An arginine projects from a helix of the target, a DNA-binding protein from Hyphomicrobiales, and meets acidic side chains from both chains of the starting antibody Fv. Nothing here is measured: every structure and outcome is a computed prediction.

Target sequence: MSETQKLLREIEEFVRVSPMSETTFGRKAVNDGKLVPRLRAGGSVTLEKAADIRRFIAANAATVAGHSPAVSANRDAEITGGAA

Starting design: VH: EVKLQQSGAELVKPGASVKLSCTASGFSVTDHIMHWVKQRPGQGLEWIGRIYAKFGSIKYDPKFQGKATITVDMYSNIAYLRLTSLTSEDTAVYYCGREEFRLPGDLWGAGTTVTVSS VL: DIELTQSPSSVPVTLGESVSISCRSSTSLLDENGRQRLYWFLQRPGQSPQLLIYYASNRYSGVSDRFSGSGSGTDFTLRISRVEAGDFGVYYCLQAIKRSDTFGSGTKLEIK

Predicted starting complex, target first:
């Protein structure tokens, strides 16, 4: 998988669970509402823009995650299932 | 080998809670959306919800808000479904499913039967 | 919320025949990239569901070319050519166009 294909997959995975459209993503991340279609068509971005895109994902993932207590790395936080 | 191993059948009393597990092998539960699906005897599939642990994102069908809680344990690579205040309506087979790159349900567990009986 | 209506609810079919089943959505499943976020699954008796068709018309890996999906927007069809014994079971459509996912009500394919 090319570096561009890896980046595109990261974007699409994020947008899948975000209220943000692909157009809005491109506009807010790198001021380019056609970012995602261009990457699908085989376009590329500079290393600087790829880093900006990844920082945007990280910043917005933290915002989404801040209100979702469903993920645990701590086994003691699991809720015990009932059994008769 | 890439698979999902679901926990064994549960026989539980009304009013109790149960926690079902879905252990992933060959991939990380944090790198994929994990789905939970309910099927009552002789009835169709009902989507319960999903979790994408990579982004801390969870979504439930409104019918299951307050009934179901979906979690993951990244250390053990297990996805969980907790069901509370069990009634006879909760008697069903519960499936976990993986979503590989926008392919919901490309991999499924074998299902866990929950029977709610007094 | 998006509702999916499948028809017919069941259909008896003779081996070797072709059959079409329908899934209709309460809203368009077309995303901004022109992809139809509609999927088809088969659940054989006593088994977990299995993915057949993604994006309305693409066959999943290993799925026989006797299965073909079509449609766009709100109206979708799964066609099964030359039905074999292994094709019987319940067929479900699923929408995944961003918010909650929803399964259709199911269409049971029965061998006459």
């Amino acid at each position: 998988m090319s570096e561009t294909q890896k980046l595109l997959r990261e974007i699409e995975e994020f947008v899948r669970v975000s209220p943000m459209s692909e157009t809005t993503f491109g506009r807010k991340a790198v001021n380019d509402g056609k970012l995602v279609p261009r990457l699908r068509a085989g376009g590329s971005v500079t290393l600087e823009k790829a880093a900006d895109i990844r920082r945007f994902i990280a910043a917005n993932a933290a915002t989404v995650a801040g209100h979702s207590p469903a993920v645990s790395a701590n086994r003691d936080a699991e809720i015990t299932g009932g059994a008769a | 080998e890439v698979k999902l191993q679901q926990s064994g059948a549960e026989l539980v009393k009304p009013g109790a809670s149960v926690k079902l597990s879905c252990t992933a092998s060959g991939f990380s539960v944090t790198d994929h959306i994990m789905h939970w699906v309910k099927q009552r005897p002789g009835q169709g599939l009902e989507w319960i919800g999903r979790i994408y642990a990579k982004f801390g994102s969870i979504k439930y069908d409104p019918k299951f808000q307050g009934k179901a809680t979906i979690t993951v344990d990244m250390y053990s690579n297990i996805a969980y479904l907790r069901l509370t205040s069990l009634t006879s309506e909760d008697t069903a087979v519960y499936y976990c499913g993986r979503e590989e790159f926008r392919l919901p349900g490309d991999l499924w567990g074998a299902g866990t039967t929950v029977t709610v009986s007094s | 919320d998006i509702e999916l209506t499948q028809s017919p609810s069941s259909v008896p079919v003779t081996l070797g025949e072709s059959v079409s089943i329908s899934c209709r959505s309460s809203t368009s499943l077309l995303d901004e990239n022109g992809r139809q976020r509609l999927y088809w699954f088969l659940q054989r008796p006593g088994q977990s569901p299995q993915l057949l068709i993604y994006y309305a018309s693409n066959r999943y890996s290993g799925v026989s070319d006797r299965f073909s999906g079509s449609g766009s927007g709100t109206d979708f069809t799964l066609r099964i050519s030359r039905v074999e014994a292994g094709d019987f079971g319940v067929y479900y459509c699923l929408q995944a166009i961003k918010r909650s996912d929803t399964f259709g009500s199911g269409t049971k394919l029965e061998i006459k």

Binder residues carry the label VH or VL, and unlabelled residues, such as that arginine, R16, belong to the target. Numbering runs sequentially along each chain.

## Candidate 1

VH E99, in CDR-H3, forms a salt bridge with R16. What does shortening it with VH E99D do?

Result: Predicted affinity decreases, and the starting design stays. No reliable pose emerges. Since the charge is unchanged, the likely problem is aspartate's shorter reach.

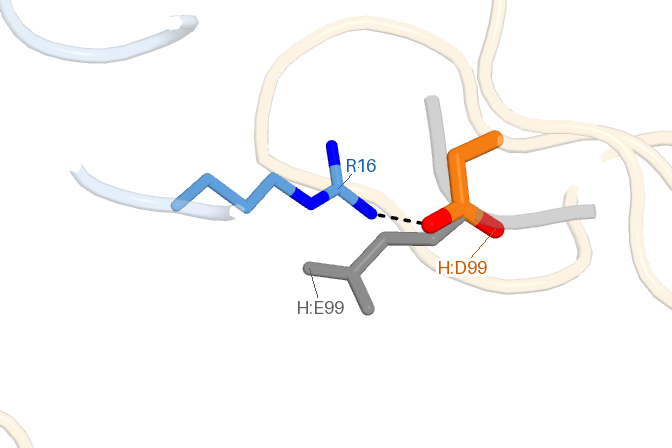
VH E99D beside R16, with the old side chain gray, the new one orange and target residues blue. These views use one predicted model apiece and draw its polar contacts as dashes; the text goes by what most predictions agree on, which may be fewer bonds.

## Candidate 2

VH A53 grazes V71, VH F101 rests against R9 and E12, and VL R99 has no lasting contact. How do VH A53L, VH F101H and VL R99Q fare together?

Result: They are expected to enhance affinity and are carried forward. In a shifted pose, VH H101 keeps the packing and adds hydrogen bonds to E12 and E13, VL Q99 lies against V17, S18 and P19, and VH L53 grazes I79. Histidine plausibly suits this charged patch better than phenylalanine, though no substitution can be credited alone.

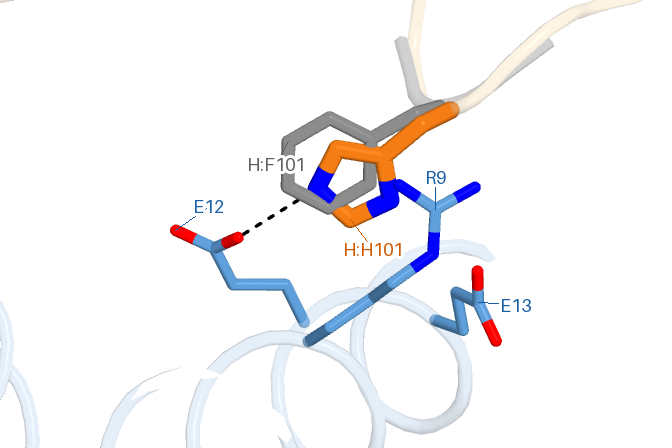
VH F101H with R9, E12 and E13.

## Candidate 3

VH Y52 touches E13 and V17, hydrogen-bonding to the former, while VL N33 hydrogen-bonds to E22 and R40. What follows from VH Y52F and VL N33Q?

Result: Predicted affinity is about the same, and neither is kept. VH F52 retains the packing without the hydrogen bond, and VL Q33 bonds to E22 but only rests against R40. The lost bonds may contribute little.

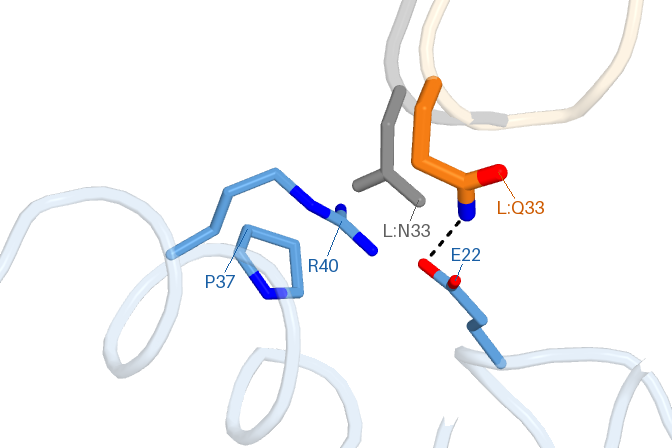
VL N33Q with E22, P37 and R40.

## Candidate 4

In CDR-H2, VH S57 touches V17 and hydrogen-bonds to the V64 backbone, while VH I58 leans on H67. What if both become acidic, through VH S57D and VH I58E?

Result: The pair is expected to hurt and is dropped. The pose moves, leaving VH D57 against V17 and VH E58 just brushing S68. A charge against nonpolar valine is probably costly.

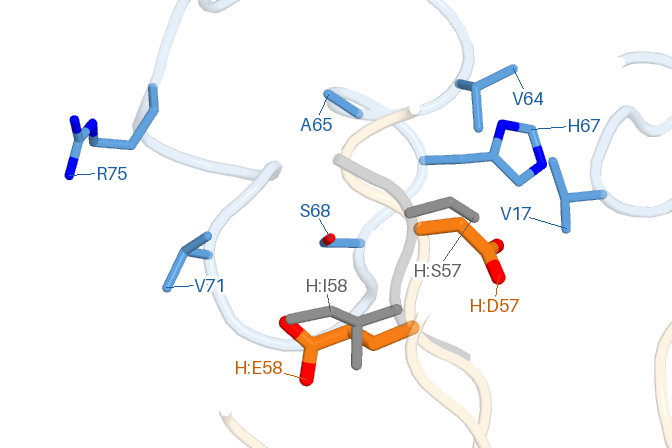
VH S57D and VH I58E near V17, V64, H67 and S68.

## Candidate 5

VH I58 contacts H67, and VL D101, in CDR-L3, pairs with R16. What comes of VH I58L with VL D101E?

Result: Little change in affinity is expected, so the best design so far stands. VH L58 meets V71 and VL E101 keeps the salt bridge, while VH framework contacts with E78 disappear. Gains and losses may cancel.

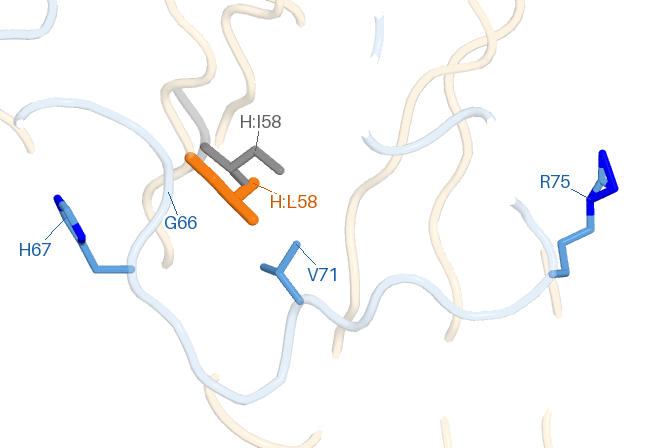
VH I58L near G66, H67, V71 and R75.

## Candidate 6

VH I33, in CDR-H1, lies against R16. How does VH I33D, placing an acid beside that arginine, fare?

Result: Predicted affinity decreases sharply, and isoleucine stays. The complex has no dependable pose. This position probably needs to cover arginine's hydrocarbon stem, and another acid could repel those already paired with R16.

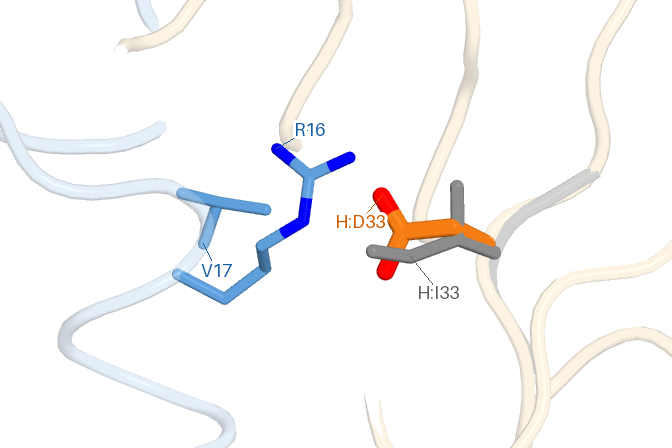
VH I33D overlaid on the earlier design's pose, with R16 and V17.

## Candidate 7

VH I33 touches R16, VH Y52 meets E13 and V17, and VH F55 nestles among E13, F14, V17 and I57. What do VH I33Y, VH Y52N and VH F55R do?

Result: They are expected to reduce affinity greatly and are discarded. No trustworthy pose shows why, but replacing aromatic rings with polar groups likely spoils the packing around V17. Tyrosine's bulk could also contribute.

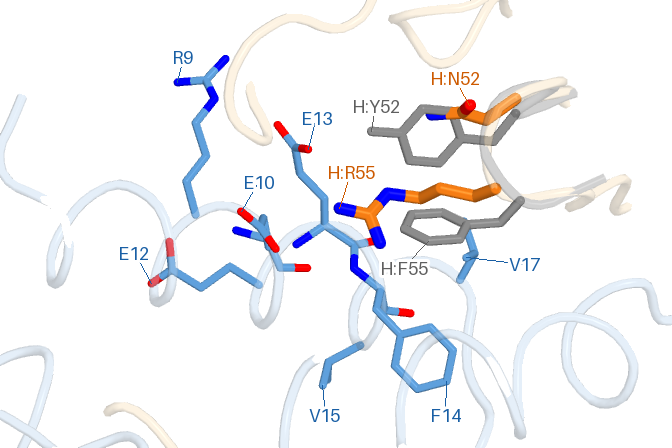
VH F55R and VH Y52N overlaid on the earlier design's pose, near E13, F14 and V17.

## Candidate 8

VH I33 touches R16, VH R50 contacts V17 near the like-charged R16, and VH F55 covers E13, F14, V17 and I57. What about VH I33L, VH R50W and VH F55M?

Result: Predicted affinity holds roughly level, and none is adopted. The pose adjusts, with VH L33 on R16, VH W50 on V17, and VH M55 on F14 and V17. Hydrophobic replacements seem tolerable, although new backbone hydrogen bonds involving A65 and H67 may mask losses.

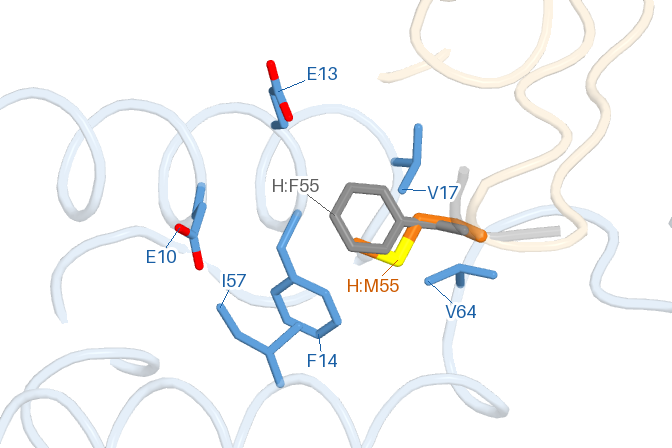
VH F55M near E13, F14, V17 and I57.

## Candidate 9

VH I33 and VL D101 both contact R16, and VH I58 touches H67. What happens on trimming them with VH I33V, VH I58V and VL D101G?

Result: This is expected to hurt badly, and the set is left behind. The pose is uncertain. Glycine cannot form a salt bridge and valine offers less surface, so R16 probably loses support.

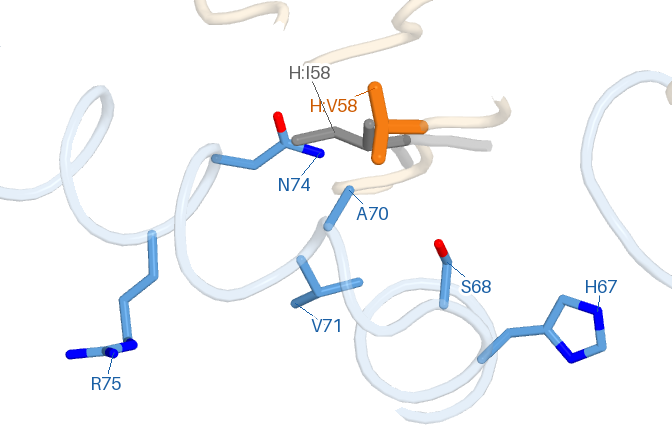
VH I58V near H67, S68, A70 and V71.

## Candidate 10

VH Y52 and VH S57 both touch V17, and hydrogen-bond to E13 and the V64 backbone respectively. VL L30 has no regular partner. How do VH Y52F, VH S57A and VL L30V perform?

Result: Predicted affinity increases, and all three join the best design so far. The binder resettles, with VH F52 against E13 and V17, VH A57 against V17 and V64, and VL V30 still unengaged. Removing hydroxyls may suit these valines, but the individual effects cannot be separated.

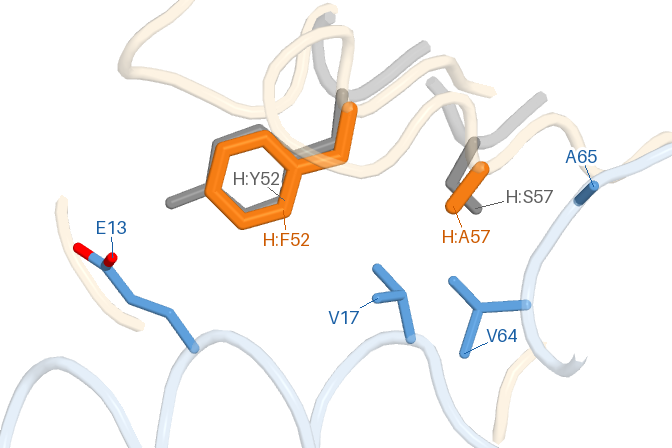
VH S57A and VH Y52F with E13, V17, V64 and A65.

## Candidate 11

VH F55 now contacts E13, F14, V17, I57 and V64, while VH R102 sits against the like-charged R16. What is the effect of VH F55R with VH R102E?

Result: A large decrease in affinity is predicted, so neither is retained. No credible pose forms. As in candidate 7, arginine in a hydrophobic patch is a suspect, though it is never tested alone.

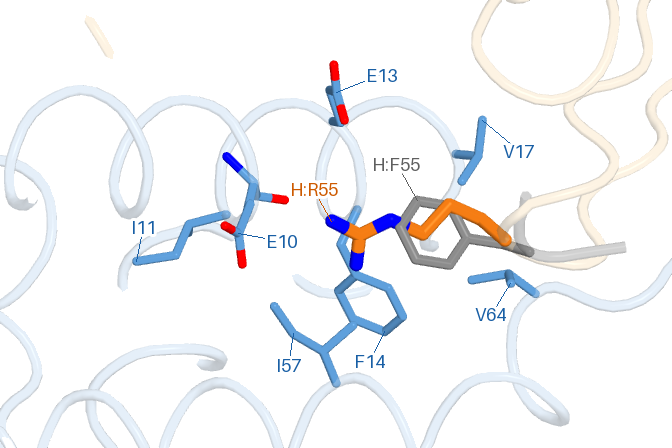
VH F55R overlaid on the earlier design's pose, near F14, V17, I57 and V64.

## Candidate 12

VL D101 still forms its salt bridge with R16. What does VL D101E do by itself?

Result: It is expected to help and is kept. The bridge persists, and VL Q99 gains hydrogen bonds to the backbone of R16 and S18. Extra reach may let CDR-L3 settle more comfortably. In candidate 5, the accompanying substitution or the different background may have hidden this benefit.

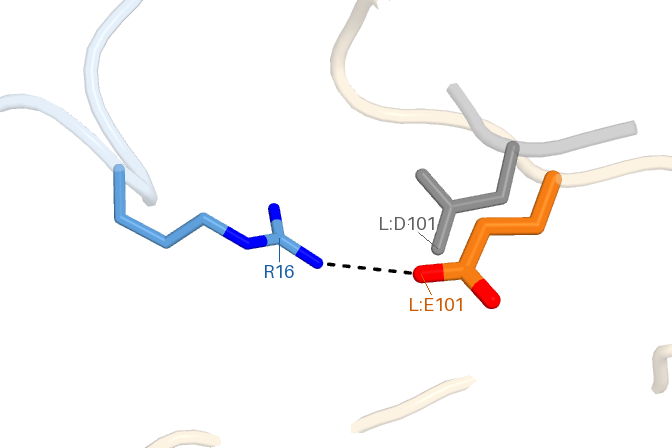
VL D101E beside R16.

## Candidate 13

Neither VH P104, in CDR-H3, nor VL R35, in CDR-L1, consistently touches the target. What do VH P104V and VL R35D bring?

Result: Predicted affinity increases, and both are carried forward. The pose shifts, yet VH V104 only skims R16 and VL D35 finds no stable partner. The contacts do not explain the gain, though altered loop shape or longer-range attraction to R40 might.

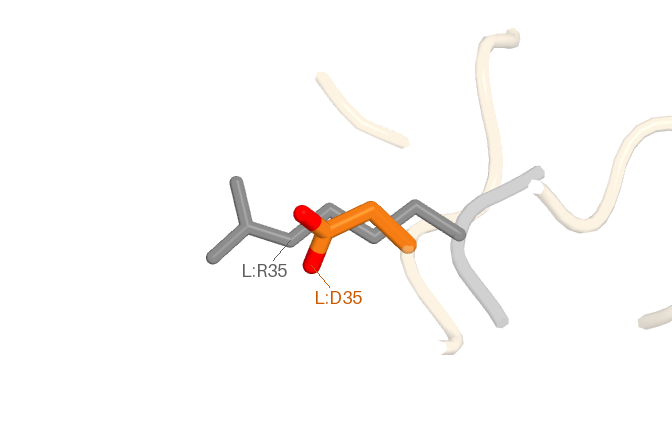
VL R35D, with no target residue near enough to draw.

## Candidate 14

VH E100 forms a salt bridge with R9, VL E32 hydrogen-bonds to T23 and the E22 backbone, and VL N33 bonds to E22 and R40. How do VH E100Q, VL E32F and VL N33W fare?

Result: They are expected to reduce affinity severely and are set aside. In a changed pose, VH Q100 lets go of R9, VL F32 rests on T23, and VL W33 meets V36 and P37. This packing, even with a new salt bridge from VL D35 to R40, apparently cannot replace the lost polar contacts.

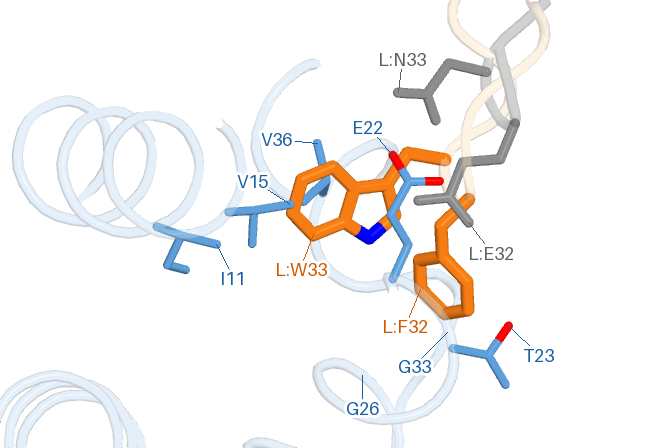
VL N33W and VL E32F near E22, T23 and V36.

## Candidate 15

VH L53 has no persistent contact, VH F55 touches E13, F14, V17 and I57, and VL E32 engages E22 and T23. What follows from VH L53I, VH F55W and VL E32S?

Result: Predicted affinity decreases, leaving the best design so far unchanged. As the pose moves, VH I53 reaches G81, VH W55 keeps the hydrophobic contacts but loses E13, and VL S32 disengages. Serine may be too short, or tryptophan too bulky.

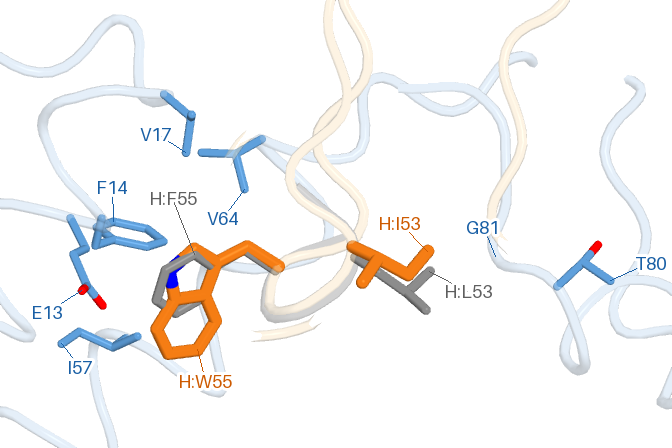
VH F55W and VH L53I near F14, V17, I57 and G81.

## The final design

Candidate 13 is the overall best, with predicted affinity far above the start and a moderately confident interface. It carries Y52F, A53L, S57A, F101H and P104V in VH, and L30V, R35D, R99Q and D101E in VL.

Final sequence: VH: EVKLQQSGAELVKPGASVKLSCTASGFSVTDHIMHWVKQRPGQGLEWIGRIFLKFGAIKYDPKFQGKATITVDMYSNIAYLRLTSLTSEDTAVYYCGREEHRLVGDLWGAGTTVTVSS VL: DIELTQSPSSVPVTLGESVSISCRSSTSLVDENGDQRLYWFLQRPGQSPQLLIYYASNRYSGVSDRFSGSGSGTDFTLRISRVEAGDFGVYYCLQAIKQSETFGSGTKLEIK

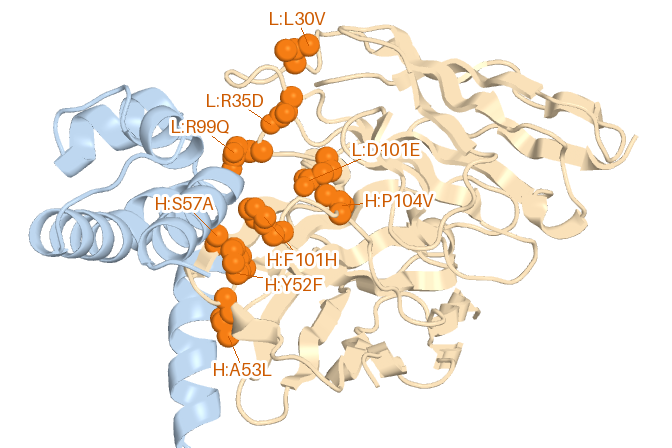
The final complex, with the target pale blue, the binder pale orange and side chains that differ from the start as orange spheres.

The predictions favor holding R16 with glutamate, rather than aspartate, at both VH 99 and VL 101, alongside an aliphatic residue such as isoleucine at VH 33. Around F14, V17 and I57 they favor nonpolar side chains, here VH F52, VH F55 and VH A57.

The flanks appear to prefer polar partners: VH E100 for R9, VH H101 for E12, VL Q99 for the S18 backbone, and VL E32 and VL N33 for E22, T23 and R40. Outside the R16 cluster, these preferences rest on combined substitutions and are less certain. The predictions argue against charges at VH 33, 55 or 57, against shortening the acids that reach R16, and against trading CDR-L1's hydrogen bonds for aromatic bulk.